The site on this ester cyclase from Parvibaculaceae is built largely from loops, where proline rings and threonines lie among glycines, backbone polar groups and a few charged side chains. A binder must cover small, scattered nonpolar surfaces while accommodating the polar groups between them. All structures and binding outcomes described here are computed predictions, not measurements.

The target sequence is: MDMHNFAKTAQTAFNARDIKTLATQWADDLEYLGPDGAPVTGKEHSIAREEAIWAGVPDIKVSLTCFTAEGDRGVLQGTMSGTHTGTLSTADGTFPPTGKKVVIDFVALFDFENGLAKRERVYYDRAALAAQLTGA

The starting binder, a 118-residue nanobody, is: QVKLEESGGGLVQAGGSLRLSCAASGSISSIYQYGWFRQAPGKEREFVADIKVSDDTTYYADSVKGRFTIYRDNYKNTVYLQMNSLKPEDTAVYYCNANDRKKGEAYWGQGTQVTVSS

Numbering runs sequentially along each chain and follows no antibody scheme. In the starting model, binder N99 in CDR3 rests against target P58 and hydrogen-bonds to both the side chain and backbone of target T85. Binder R101 lies across target W54, A55 and P58. The framework also takes part, with binder F37 and W108 meeting target T85, and binder F47 meeting target P97.

The first design combines N to F at position 99, G to L at position 104 and E to R at position 105, all in CDR3. Prediction places it below the starting design, which is kept. Phenylalanine cannot make the side-chain hydrogen bonds of binder N99. Binder G104 and E105 only graze the target around P58 and D59. The variant has no reliable modelled placement, and the loss cannot be assigned to one replacement.

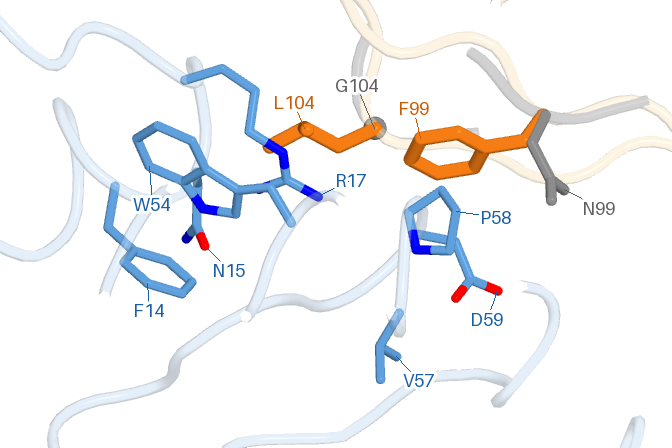
N to F at position 99 and G to L at position 104 are overlaid on the earlier pose near target R17, P58 and D59, with old side chains gray, new ones orange and target residues blue. These views use one predicted model apiece and draw its polar contacts as dashes; some don't hold up in repeat predictions, and the text doesn't count them.

Introduced into the starting binder, G to S at position 104 is a predicted setback for binding. The glycine lightly touches target R17, P58, D59 and K61, whereas the serine variant cannot be placed with confidence. Even a small side chain may crowd this spot or restrict the bend of the loop.

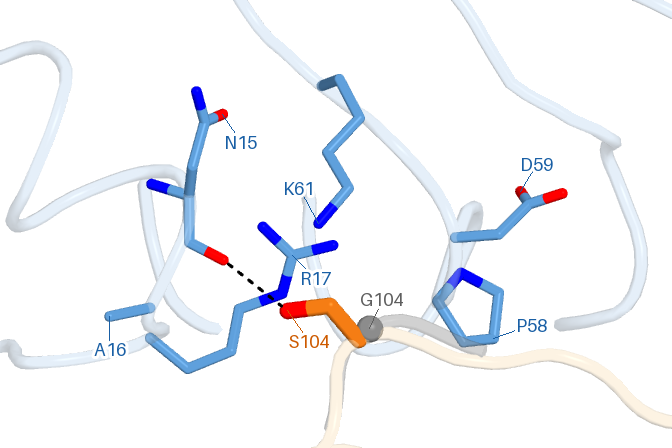
G to S at position 104 is shown with target R17, P58, D59 and K61.

G to D at position 104 gives a probable impairment of computed binding. Aspartate could in principle pair with target R17 or K61, but no dependable complex emerges. Together with the serine and leucine designs, this suggests that the small size or backbone freedom of glycine matters here. Binder G104 stays.

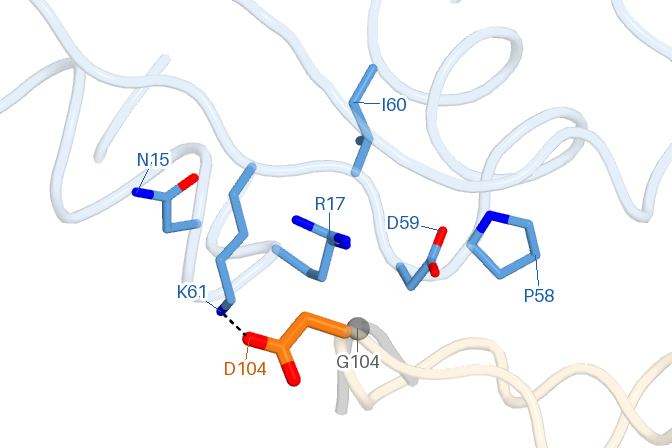
G to D at position 104 is shown beside target R17, D59 and K61.

Against the target, the design with Y to I at position 59 is predicted to perform better than the starting binder, and it becomes the best design so far. In CDR2, the tyrosine lies against target P96, while isoleucine only brushes target T87 and P96. A smaller aliphatic group may fit more easily beside this loop, although the lighter contact does not itself explain the gain.

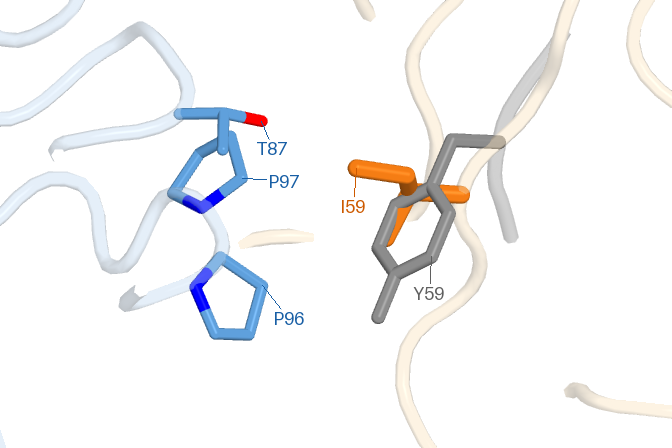
Y to I at position 59 is shown with target T87, P96 and P97.

Modelling ranks N to S at position 99 far below the best design so far. Asparagine touches target P58 and hydrogen-bonds to the side chain and backbone of target T85. With serine, the binding geometry becomes uncertain. Serine is also polar, but its shorter side chain probably cannot span the same partners.

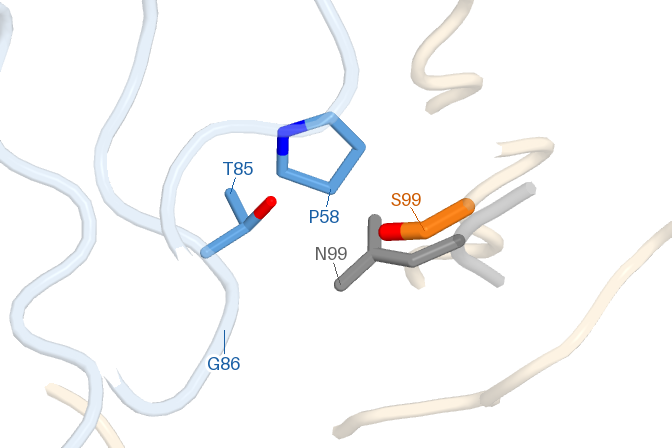
N to S at position 99 is shown with target P58, T85 and G86.

In this binder, N to Y at position 97 is a large setback for predicted binding. Binder N97, at the base of CDR3, sits against target T85, and the tyrosine variant finds no convincing fit. Because binder F37 and W108 also approach that threonine, there may be too little room for another ring.

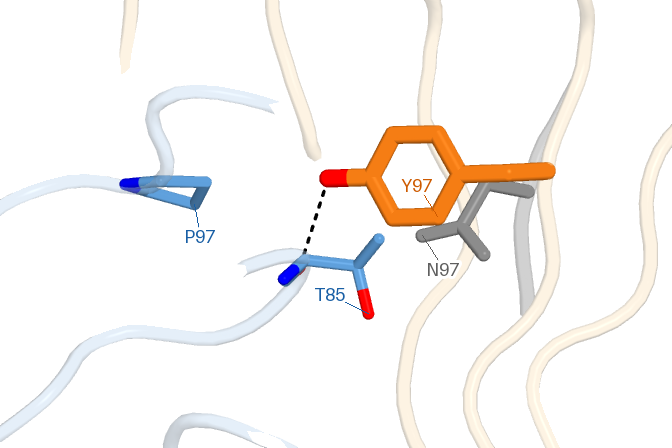
N to Y at position 97 is shown near target T85 and P97.

For D to F at position 100, the prediction is a severe impairment. Binder D100 makes only marginal contact with target P58, yet its replacement leaves the complex poorly defined. Direct contacts do not account for so large a loss; the aspartate may instead help to shape CDR3.

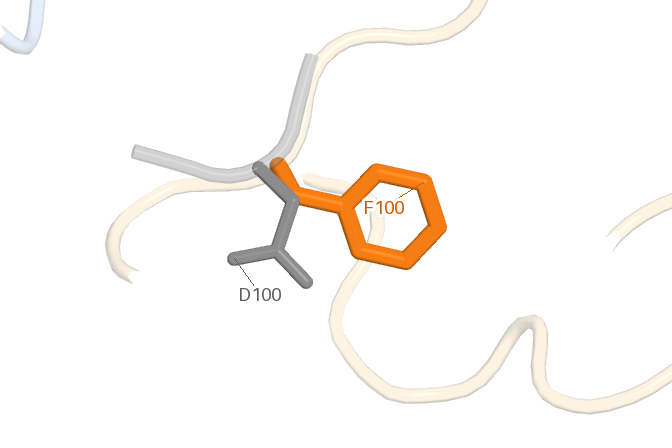
D to F at position 100 is shown, with no target residue near enough to draw.

The design with D to L at position 100 also performs far worse in the model than the best design so far. The faint contact with target P58 again gives way to an uncertain placement. Since aromatic and aliphatic groups both fare badly, the position may need the charge or compact polar character of aspartate, which is retained.

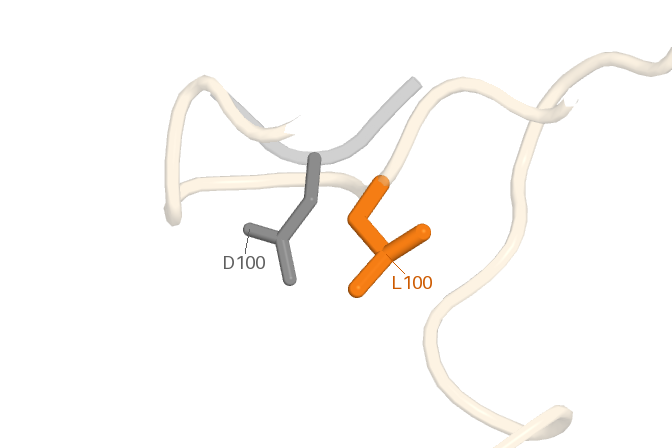
D to L at position 100 is shown, with no target residue within drawing range.

The calculation places R to V at position 101 above the best design so far, and V101 is carried forward with I59. Arginine contacts target W54 and A55 and makes a hydrogen bond through its backbone to target R17. Valine keeps the W54 and A55 contacts and adds target P58. The bond to R17 disappears, as does one from binder Q33 to the backbone of target T85. A compact hydrophobic group appears to suit this nonpolar patch well enough to offset those losses.

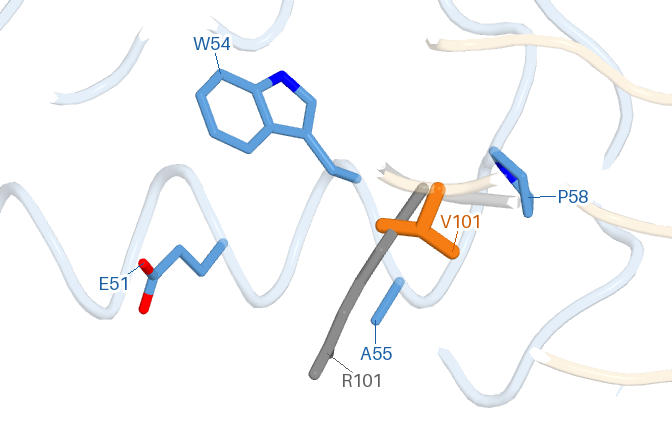
R to V at position 101 is shown with target W54, A55 and P58.

Added to this updated binder, D to F at position 50 is a setback for expected binding and is not kept. The CDR2 aspartate skims target T85 and P97, whereas phenylalanine settles against P97. Aromatic rings often pair well with proline, so the contacts leave this decline unexplained.

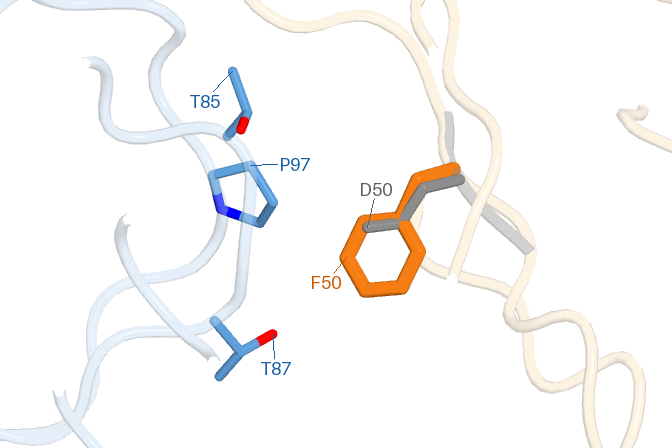
D to F at position 50 is shown with target T85, T87 and P97.

Combining D to F at position 50, T to S at position 57 and E to K at position 105 gives a large predicted impairment. Binder F50 now lies against target T85 and P97, which aspartate only skims, and binder F37 gains contact with target T98. Position 57 has no persistent target contact with either residue. Binder K105 grazes target D59 as well as the P58 that glutamate reaches. These added contacts offer no clear reason for the loss.

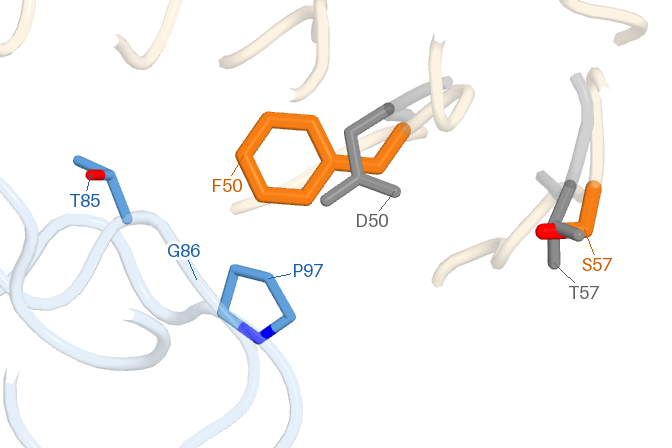
D to F at position 50 and T to S at position 57 are shown with target T85, G86 and P97.

Against the target, E to K at position 105 alone is predicted to perform about on par with the best design so far, and it is not adopted. Lysine brushes target P58 and D59 without forming a salt bridge. Elsewhere, binder F37 gains target P97 and T98, and binder N97 gains target T85, while binder V101 loses target A55 and P58. These shifts may roughly cancel.

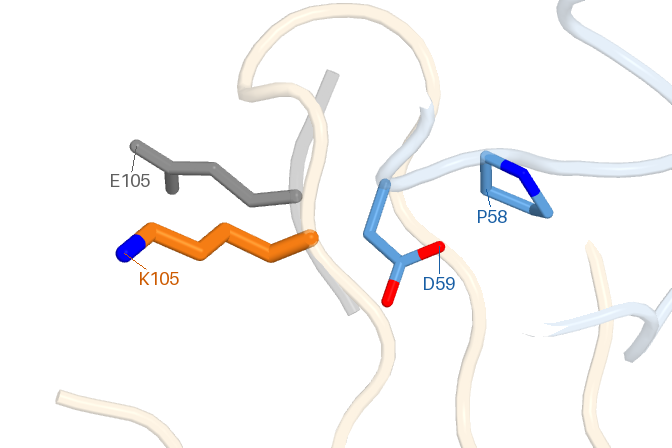
E to K at position 105 is shown beside target P58 and D59.

Prediction puts N to Q at position 99 far below the best design so far. Asparagine here contacts target P58 and hydrogen-bonds to target T85, while the glutamine variant cannot be positioned reliably. Glutamine keeps the amide but adds a methylene group. Read alongside serine, it suggests that this position needs the particular reach of asparagine as well as its polarity.

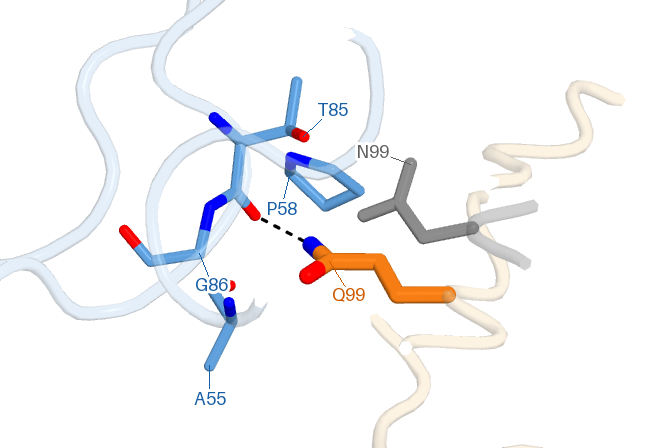
N to Q at position 99 is shown with target A55, P58, T85 and G86.

Introduced together, Y to L at position 32, D to F at position 50 and T to S at position 57 are a large improvement for predicted binding, and all three are carried forward. Binder F50 turns a light touch on target P97 into close packing. Positions 32, in CDR1, and 57 have no lasting target contact immediately before or after the change. Binder Q33 gains a hydrogen bond to the backbone of target A55, and binder N97 gains contact with target T85.

Both earlier designs with F50 retain Y32 and rank lower, so leucine may let the neighbouring Q33 and the surrounding loops settle differently. However, L32 is not tested alone, and the gain belongs to the combination.

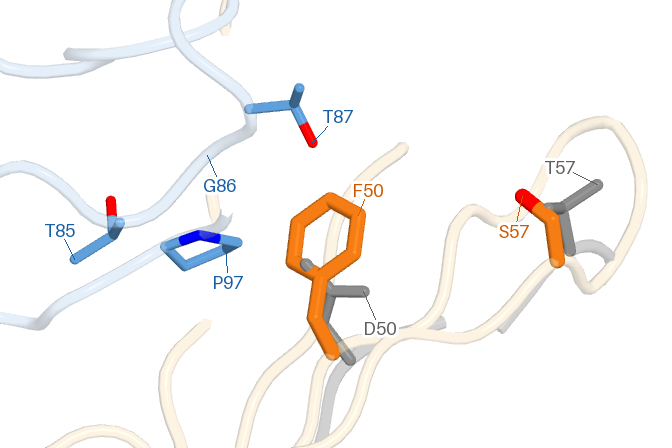
D to F at position 50 and T to S at position 57 are shown with target T85, G86, T87 and P97.

N to V at position 97 is a probable wash for computed binding, so asparagine stays. Both residues sit against target T85. Binder N99 gains packing and a backbone hydrogen bond with that threonine, and binder F37 gains target T98, but binder Q33 loses its bond to target A55. Tolerance of valine but not tyrosine suggests that size matters more than polarity here.

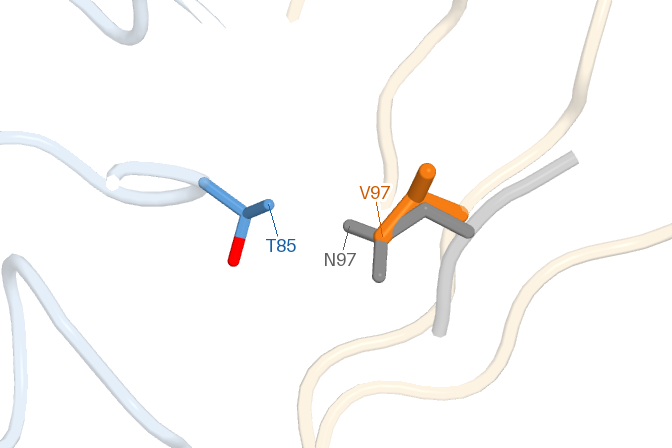
N to V at position 97 is shown beside target T85.

The design combining N to D at position 99, E to M at position 105 and A to L at position 106 is predicted to perform far worse than the best design so far. The original residues contact target P58, D59 and T85, but the variant adopts a different pose. Binder D99 forms a salt bridge with target R121 and a hydrogen bond with target Y123. Binder M105 grazes R121, and binder L106 rests on target P35, R121 and Y123. These plausible contacts apparently do not make up for the original interface, and no single replacement can be blamed.

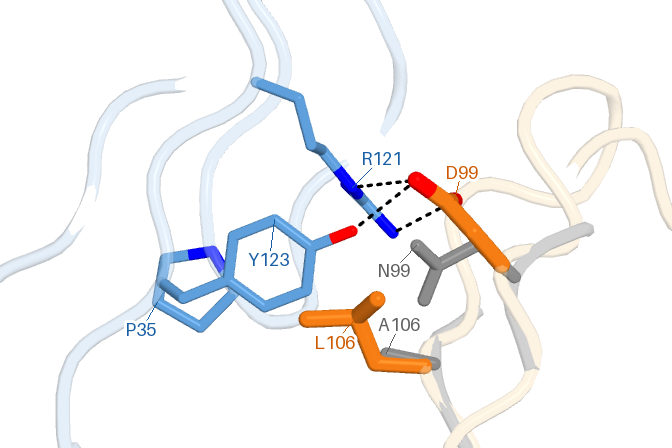
N to D at position 99 and A to L at position 106 are shown near target P35, R121 and Y123, with the old binder overlaid on the new pose.

The best design overall carries Y to L at position 32, D to F at position 50, T to S at position 57, Y to I at position 59 and R to V at position 101. Its predicted binding is far better than that of the starting nanobody, and its interface is modelled with confidence.

Its sequence is: QVKLEESGGGLVQAGGSLRLSCAASGSISSILQYGWFRQAPGKEREFVAFIKVSDDSTIYADSVKGRFTIYRDNYKNTVYLQMNSLKPEDTAVYYCNANDVKKGEAYWGQGTQVTVSS

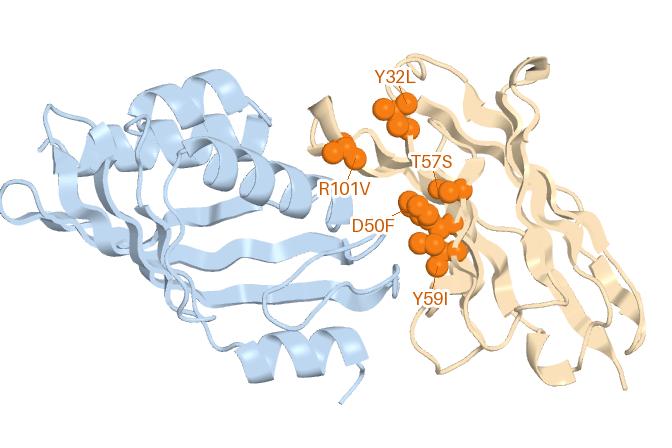
The whole final complex is shown with the target pale blue, the binder pale orange and the side chains that differ from the start as orange spheres.

For this target, the predictions favor a precisely placed polar contact surrounded by mostly nonpolar packing. Binder N99 supplies that contact, hydrogen-bonding to target T85 while touching target P58. A compact hydrophobic residue at binder position 101 covers target W54, A55 and P58. A modest side chain at binder position 97, asparagine or valine, joins binder F37 and W108 around target T85. Binder F47, F50 and I59 gather at target P97, although F50 is favored only in the company of L32 and S57. Hydrogen bonds from binder Q33 and the backbone of binder F47 reach the target backbone at A55 and T98, respectively, and binder A106 meets target D59.

The predictions disfavor shortening or lengthening binder N99, placing a large ring at position 97, making D100 hydrophobic or adding a side chain at G104. The last two positions hardly touch the target, so sparse contact is a poor guide to which residues are free to change.